# A nanobody against a Sphingobacterium universal stress protein

The target is a universal stress protein family member from Sphingobacterium.

Target sequence: MAKATRVLIPSDFTIDSLFFVIESIEQSKAEQLDVILVYGNRSSTSISELLGITLEDQLHDLQSEDFLKACQMICHRYESRKLTIYADILGADNPNYLQHYLKGARIDEVKIPADYQFEKRTRHFFDVAQALLHLKSRAKHIPIVERAGISKTGSNVLADLFFNKKWYVNY

Starting nanobody, numbered sequentially rather than by an antibody scheme: EVQLVESGGGLVQAGESLRLSCAASGSTSIINIAGWYRQPPGKQREGVAAILFFDKTGYAESVKGRFAISKANAKNTVYLQMNSLRPEDTAVYYCKVSAFGRDYWGQGTQVTVSS

Predicted complex (target, then binder):
């Protein structure tokens, strides 16, 4: 049995960003695929905030109902690949943290959308894609690949999912 | 997909020390934030200590200088060293680990400090 290949993709958790996720799935030859979507939000230095704020609450605030439904529909479309989509928040942009995260999450590949402008959704947002590109020469055991943006395949699949659920860019 | 097992609780006399351990399985390391919480008898759960991925630590005021949180990434384990224990430290202690967009909680370990 082949292990799931784990691909990390920087995300702003918008529906528009899912085009690149679909492209990444279509281009992958893995029999089983885990996609980890990460948003960059520097952790608070206040202990009362750290102890009181849950990751689930932060993700809930960032992931609209429509985004979550779109992710579920993508997982359903690719269920023969046993696709799982995870979402996470990265709390720091320094190289040591990022290397620790990639190793601890057993990431096999990082895929970064070229020329994509991430939406700043929080006060302490940081660009995960740029932080990972800076790390590229240091993380020799994990490929960090920047790929060209949206193709017709990803756009067509996403549009088809929305038409079948009668979604029209109105959240 | 992450399961946590706490250990190291027990009954001790005031002034003594205990070391709690929280071992994570299903993941090879603690990825974002780990922390310890406690629920005293008849009270709400409260935060005790947190450790960030950089070994930056923070403590509730009531335990500063007495408790120390640490981690061993190679063992996927978080520790809470509790020194100079007081009867008011009596509680069920829980560890929490955040990974893959979820918060995971241990089942809790009882710490009882007799006067």
């Amino acid at each position: 049995m082949a292990k799931a290949t784990r691909v990390l993709i920087p995300s702003d958790f918008t529906i528009d960003s899912l085009f690149f996720v679909i492209e990444s799935i279509e281009q992958s030859k893995a029999e089983q695929l885990d996609v980890i979507l990460v948003y960059g939000n520097r952790s608070s230095t206040s202990i009362s905030e750290l102890l009181g704020i849950t990751l689930e609450d932060q993700l809930h605030d960032l992931q609209s109902e429509d985004f979550l439904k779109a992710c579920q529909m993508i997982c359903h479309r690719y269920e023969s690949r046993k696709l799982t989509i995870y979402a996470d928040i990265l709390g720091a942009d320094n190289p040591n943290y990022l290397q620790h995260y990639l190793k601890g999450a057993r990431i096999d590949e990082v895929k970064i959308p070229a020329d994509y402008q991430f939406e700043k959704r929080t006060r302490h947002f940081f660009d995960v894609a740029q932080a990972l590109l800076h790390l590229k020469s240091r993380a020799k055991h994990i490929p960090i690949v920047e790929r060209a943006g949206i193709s017709k395949t990803g756009s067509n699949v996403l549009a088809d999912l929305f038409f079948n659920k009668k979604w029209y860019v109105n959240y | 997909e992450v399961q946590l097992v706490e250990s190291g609780g027990g009954l001790v006399q005031a002034g003594e020390s205990l070391r709690l351990s929280c071992a994570a399985s299903g993941s090879t390391s603690i990825i974002n934030i780990a922390g310890w919480y406690r629920q005293p008898p008849g009270k709400q759960r409260e935060g005790v200590a947190a450790i960030l991925f950089f070994d930056k630590t923070g403590y509730a005021e009531s335990v500063k200088g007495r408790f120390a949180i640490s981690k061993a990434n190679a063992k996927n384990t978080v520790y809470l060293q509790m020194n100079s224990l007081r009867p008011e430290d009596t509680a069920v202690y829980y560890c929490k680990v955040s990974a893959f967009g979820r918060d995971y909680w241990g089942q809790g370990t009882q710490v009882t400090v007799s006067s």

Every structure and every verdict on binding here comes from prediction, not measurement.

## The CDR3 and CDR2 loops

Q: Round 1 makes G58Q and F100W. Binder G58 grazes target I47, while binder F100 rests against target R6, I36, Y86 and A105, its backbone hydrogen-bonded to D88. What do larger side chains do?

A: The pair is predicted to impair binding and is dropped. The variant has no reliable pose, so crowding at either position is only a guess.

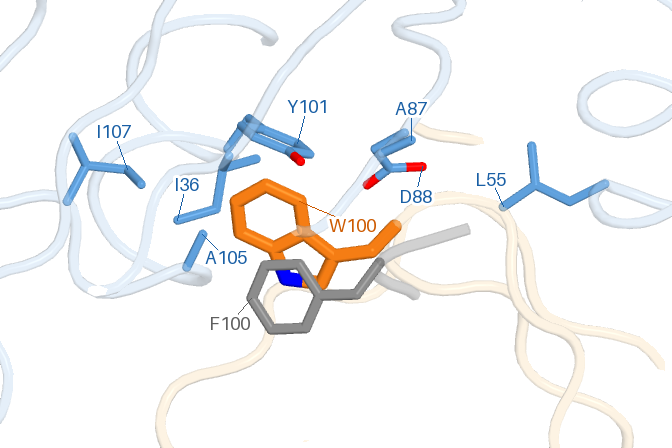
F100W, with the variant overlaid on the earlier pose near target I36, D88 and Y101, showing the old side chain in gray, the new in orange and target residues in blue. In every panel, a dashed line is a polar contact in that particular model; the text follows the consensus of the predictions, so the two can differ.

Q: Binder R102 only brushes target L55 and E56. What comes of R102K in round 2?

A: Predicted binding is about the same, and the starting design stays. Lysine keeps the charge and the faint contacts, which probably makes the two interchangeable here.

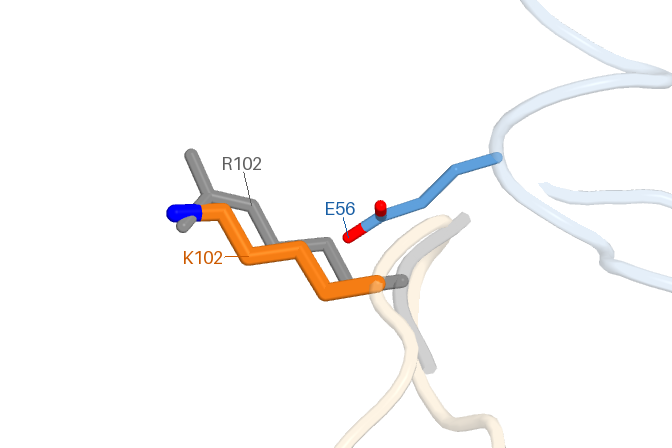
R102K beside target E56.

Q: Round 3 combines F54N and K56E. Binder F54 lies against target A92 and Y97, and binder K56 against target T45. How does this more polar CDR2 fare?

A: Together the substitutions are predicted to impair binding, so the running best is unchanged. No trustworthy pose emerges, and this round cannot separate their effects.

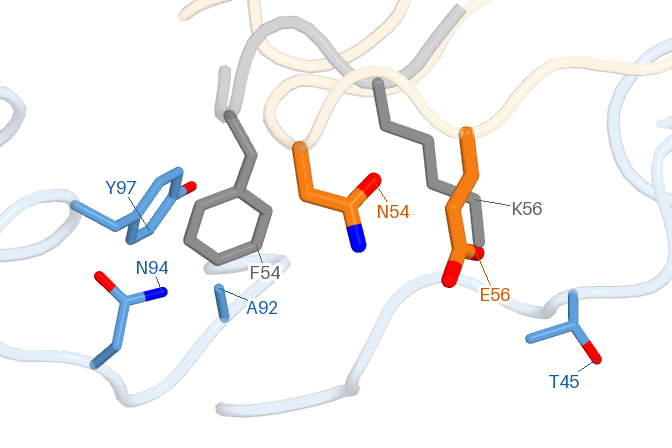
F54N and K56E with target T45, A92, N94 and Y97.

Q: In round 4, F100G removes the binder ring that meets target R6, I36, Y86 and A105. What follows?

A: This substitution is predicted to impair binding and is discarded. The pose is uncertain, but glycine plausibly leaves a nonpolar surface uncovered and loosens the loop.

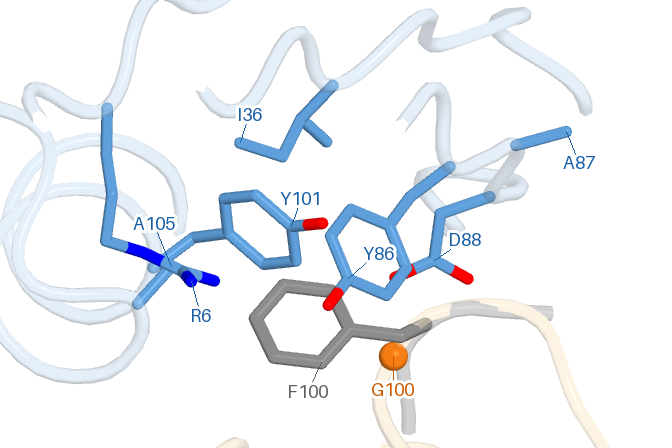
F100G among target R6, I36, Y86 and A105.

Q: Round 5 tries K56E alone, reversing the charge of the binder residue that leans on target T45. What happens?

A: K56E is predicted to improve binding and enters the running best. The glutamate hardly reaches target T45, while elsewhere binder I30 gains contact with target H100 and binder F100 trades target I36 for G104. The local contacts do not explain the gain. The result does point to F54N as the difficulty in round 3, at least in that background.

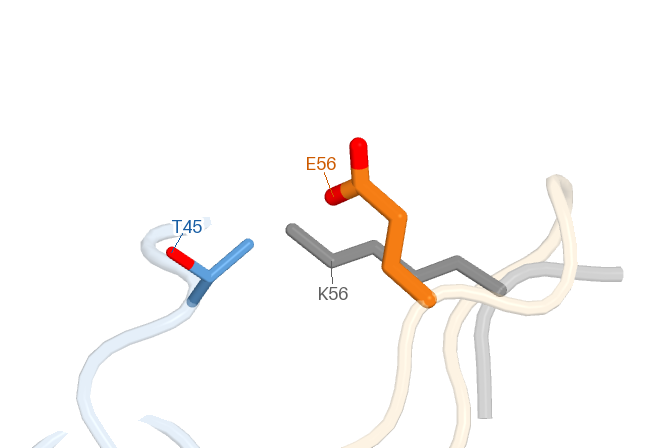
K56E next to target T45.

## The target helix around Y97

Q: Binder I30, in CDR1, touches target H100 and G104. What does I30F do in round 6?

A: The model predicts that it improves binding, and it is carried forward. The new ring sits against target Y97, H100 and Y101, and likely fits this aromatic helix face better than a branched aliphatic side chain.

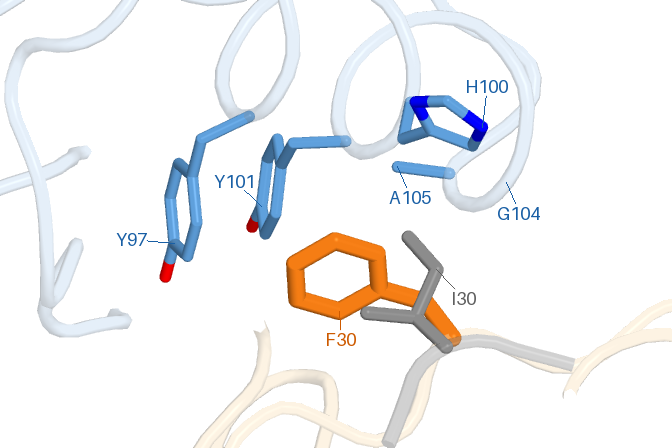
I30F facing target Y97, H100, Y101 and G104.

Q: Round 7 pairs F30W with F100L. Binder F30 meets target Y97, H100 and Y101. Binder F100 now contacts target Y101, G104 and A105, with a backbone bond to D88. What is the effect?

A: The pair is predicted to impair binding severely and is set aside. Binder W30 loses target Y97, and binder L100 leaves the helix for target I36 and Y86, giving up the D88 bond. Poorer coverage of the helix may be the cause, through either substitution or both.

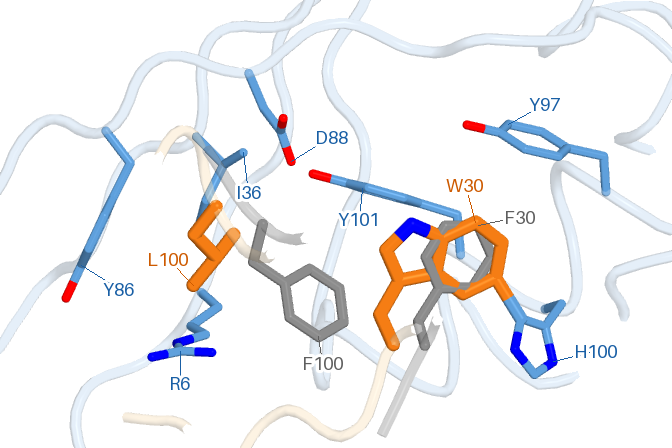
F100L and F30W with target I36, Y86, Y97, H100 and Y101.

Q: Binder F53 rests against target Y97 and H100. How does round 8's F53E turn out?

A: Predicted binding is greatly impaired, so phenylalanine stays. The glutamate still touches target Y97 but not H100, and binder N32 also loses its packing against target Y97. A carboxylate is costly to strip of water and probably a poor replacement for a ring among these aromatics.

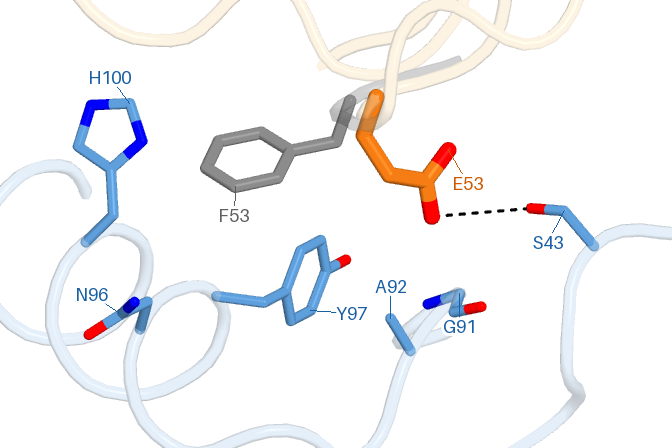
F53E near target N96, Y97 and H100.

## Around target L55 and D88

Q: Round 9 brings I33V and S98H. Binder I33 skims target S43 and L50, and binder S98 touches target L55. Where does this lead?

A: The combination is predicted to improve binding and becomes the running best. Binder V33 settles against target L50 and L55. Binder H98 contacts target L55 and E56 and hydrogen-bonds to D88, while binder N32 regains a bond to the target's I89 backbone that lapsed in round 5. Snugger packing and histidine's longer polar reach could both contribute, though neither substitution is tested alone.

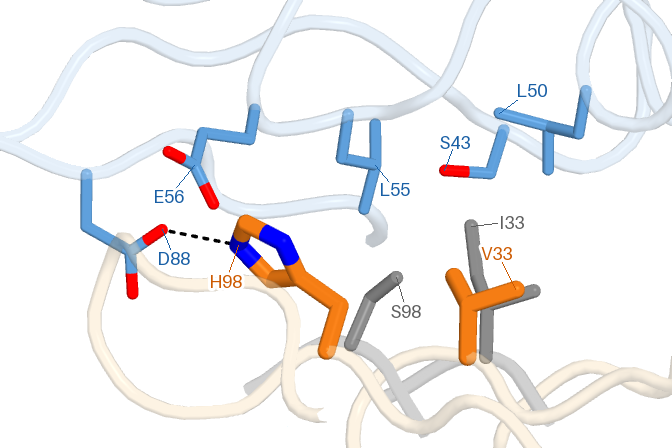
S98H and I33V with target L50, L55, E56 and D88.

Q: Round 10 makes H98T and G101A. Binder H98 bridges target L55, E56 and D88, and binder G101 bonds to target D88 through its backbone. What results?

A: These substitutions are predicted to impair binding sharply and are not kept. Binder T98 retains only target L55, while binder A101 keeps the backbone bond and presses against target D88. Binder V33 loses its contacts with target L50 and L55. Threonine may be too short, or the added methyl at 101 may displace the loop.

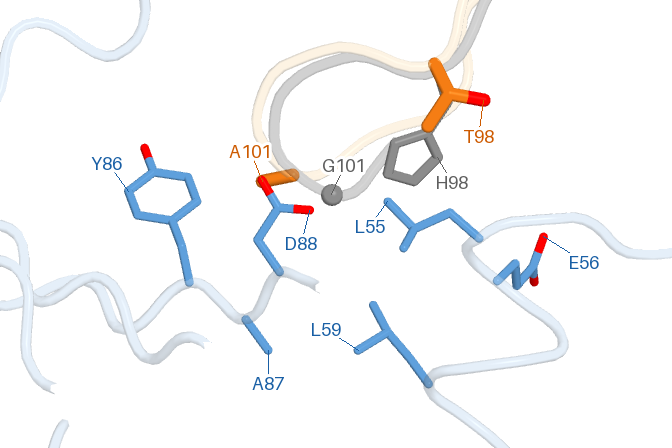
G101A and H98T near target L55, E56 and D88.

Q: Round 11 introduces F100N, G101Y and D103Q. Binder F100 covers target Y101, G104 and A105 and, like binder G101, has a backbone bond to target D88. Binder D103 hydrogen-bonds to target T54 and E56, despite sharing the latter's charge. How does the rewritten loop do?

A: A large impairment of binding is predicted, and the running best stands. Binder N100 bonds to the backbone of target G104 and A105, and binder Y101 reaches target I36 and Y86. Binder Q103 removes the charge repulsion but loses target T54. The new contacts apparently fail to make up for lost ones, including that between binder F100 and target Y101. No single substitution can be blamed.

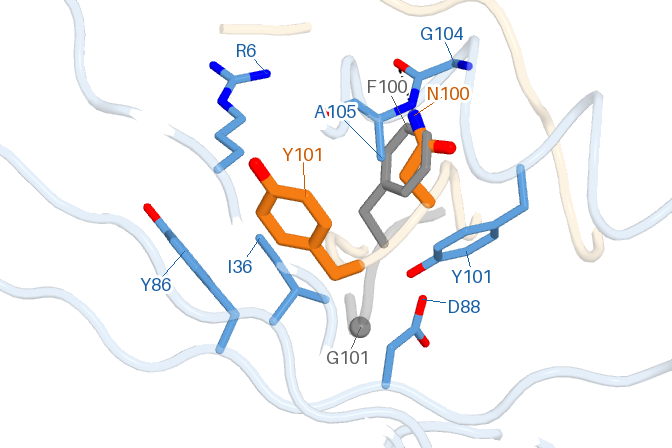
G101Y and F100N with target I36, Y86, D88, G104 and A105.

Q: What about F100P in round 12, at the binder position touching target D88, Y101, G104 and A105?

A: Proline is predicted to impair binding heavily and is rejected. It still meets target Y101 and A105, but loses G104 and the backbone bond to D88. Binder H98 and D103 also lose contacts with target E56, suggesting that the rigid backbone distorts CDR3.

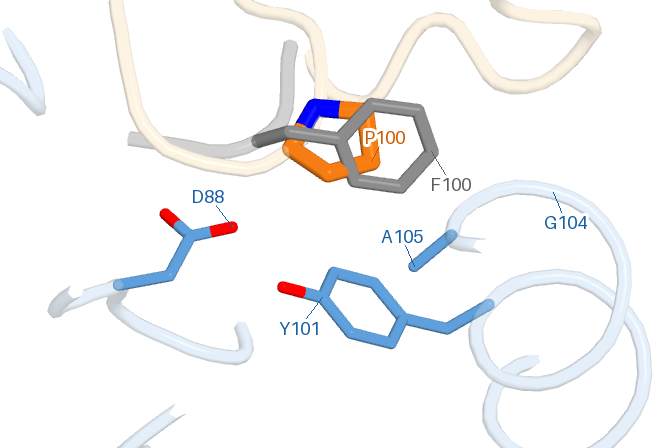
F100P beside target D88, Y101, G104 and A105.

## The target's I47 and Y97 surfaces

Q: Round 13 tests F30I, L52E and D103E. Binder F30 contacts target Y97, H100 and Y101, binder L52 contacts target S43, S44 and I47, and binder D103 bonds to target T54 and E56. What is the outcome?

A: The set is predicted to impair binding substantially and goes no further. With no dependable pose, the reason is unclear. F30I undoes round 6's gain, and either glutamate could add to the cost.

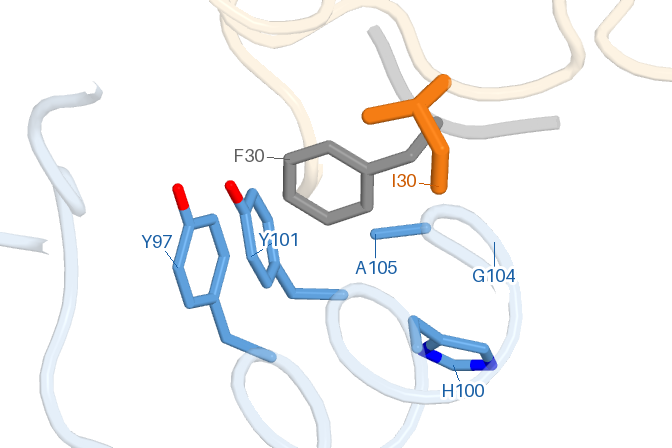
F30I facing target Y97, H100 and Y101.

Q: Binder T57 makes only glancing contact with target I47. Does T57M matter in round 14?

A: Predicted binding is essentially unchanged, and threonine is retained. Methionine touches target I47 just as lightly, so the position seems peripheral.

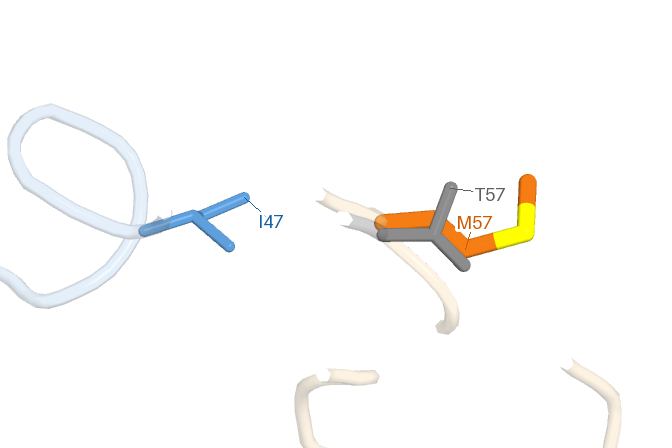
T57M near target I47.

Q: Round 15 makes L52N, F54N and K96Q. Binder L52 lies against target S43, S44 and I47, binder F54 against target N94 and Y97, and binder K96 against target T54. What do these amides do?

A: They are predicted to improve binding, and all join the running best. Binder N52 hydrogen-bonds to target S43 while still touching I47, and binder N54 bonds to target N94. Binder Q96 has no lasting contact, and binder E56 now reaches target I47. Small amides plausibly suit these polar target loops, but the credit belongs to the set. F54N was also in round 3's discarded pair, so its value may depend on its neighbours.

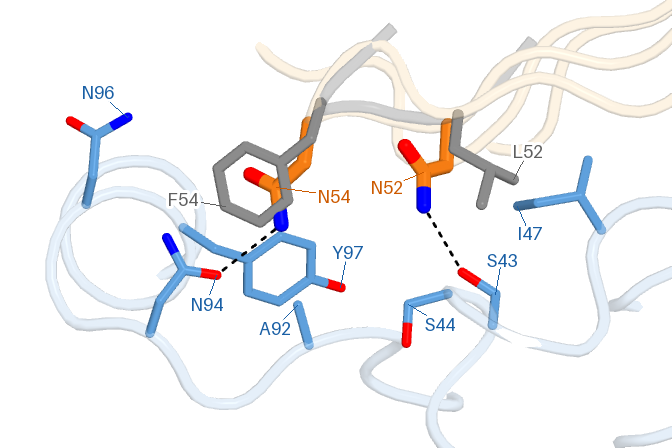
L52N and F54N with target S43, I47, N94 and Y97.

Q: Round 16 couples F30W with Y59F. Binder F30 sits against target Y97, H100 and Y101, and binder Y59 grazes target S48 and L51. How do they fare?

A: Binding is predicted to be impaired, and neither is adopted. Both new rings keep the old partners, but binder N32 loses its packing against target Y97 and binder N54 its bond to target N94. Tryptophan's bulk may nudge the loops, although the missing hydroxyl at 59 could also matter.

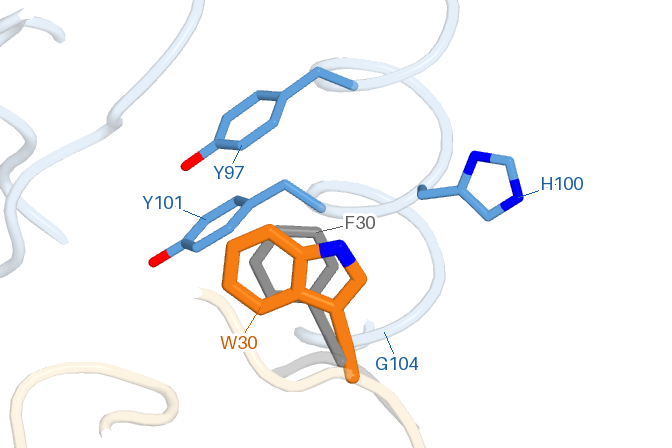
F30W against target Y97, H100 and Y101.

Q: Binder F100 contacts target Y101, G104 and A105, now without the D88 bond. What does round 17's F100M bring?

A: It leaves predicted binding about level, so phenylalanine remains. Methionine keeps target Y101 and A105, suggesting that a flexible nonpolar chain can stand in for the ring.

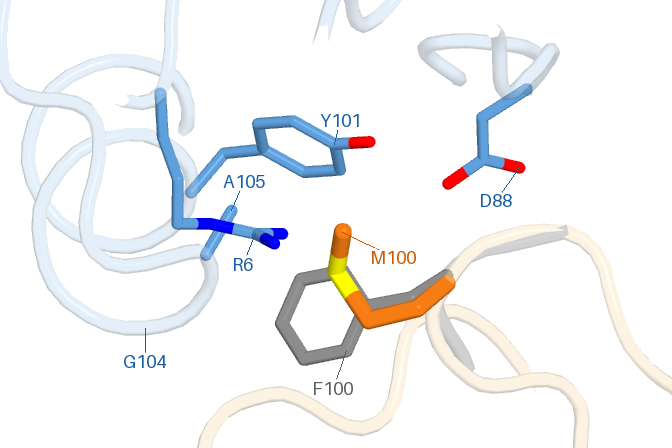
F100M near target Y101, G104 and A105.

Q: Round 18 combines N32D, V33L and F53Y. Binder N32 hydrogen-bonds to target Y97 and the I89 backbone, binder V33 touches target L50 and L55, and binder F53 meets target Y97 and H100. What do these conservative substitutions do?

A: They are predicted to impair binding and are left out. Binder L33 keeps the same partners and binder Y53 adds a bond to target H100. However, binder D32 loses the target I89 bond, and binder Y37 loses target L50 and L51. Aspartate's lack of a side-chain hydrogen-bond donor or leucine's extra bulk may contribute, but the effects cannot be separated.

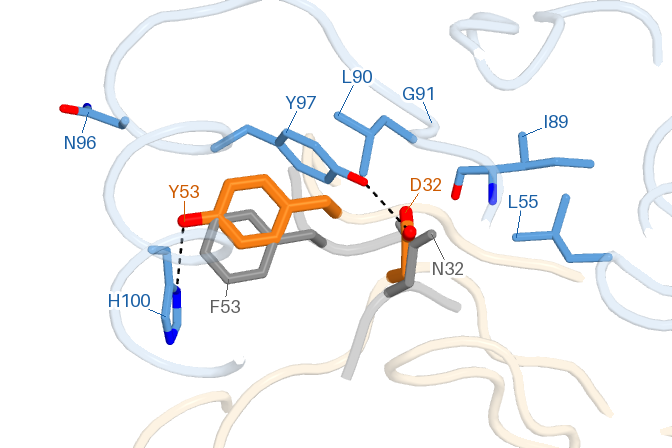
N32D and F53Y with target I89, Y97 and H100.

## The whole interface

The overall best is the round 15 design, carrying I30F, I33V, L52N, F54N, K56E, K96Q and S98H. It has a confidently modelled interface and is predicted to bind far better than the start.

Final sequence: EVQLVESGGGLVQAGESLRLSCAASGSTSFINVAGWYRQPPGKQREGVAAINFNDETGYAESVKGRFAISKANAKNTVYLQMNSLRPEDTAVYYCQVHAFGRDYWGQGTQVTVSS

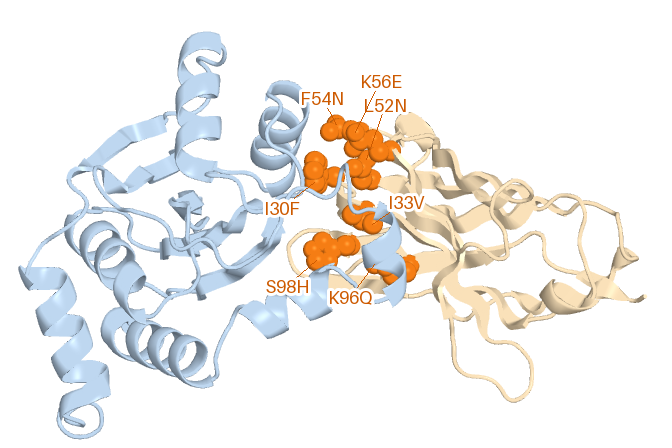
The final complex, with the target in pale blue, the binder in pale orange and side chains that differ from the start as orange spheres.

The predictions favor nonpolar cover for the target helix from Y97 to A105: phenylalanine at binder positions 30 and 53, and phenylalanine or methionine at 100. Beside target L50 and L55, the favored design has a compact valine at 33, with framework Y37 against target L51.

Around these patches, the predictions favor polar partners. Binder N32 bonds to target I89 and Y97, binder H98 and the G101 backbone to target D88, and binder D103 to target T54 and E56. Binder N52 and N54 pair with target S43 and N94, though the support for 33, 52, 54 and 98 comes from combined substitutions. Glutamate is preferred over lysine at binder 56, while 57 and 102 tolerate the replacements tried.

The clearest things to avoid are glutamate at binder 53 and glycine or proline at 100. Tryptophan at 30 and side chains larger than glycine at 101 also warrant caution, since they appear only in combinations predicted to impair binding.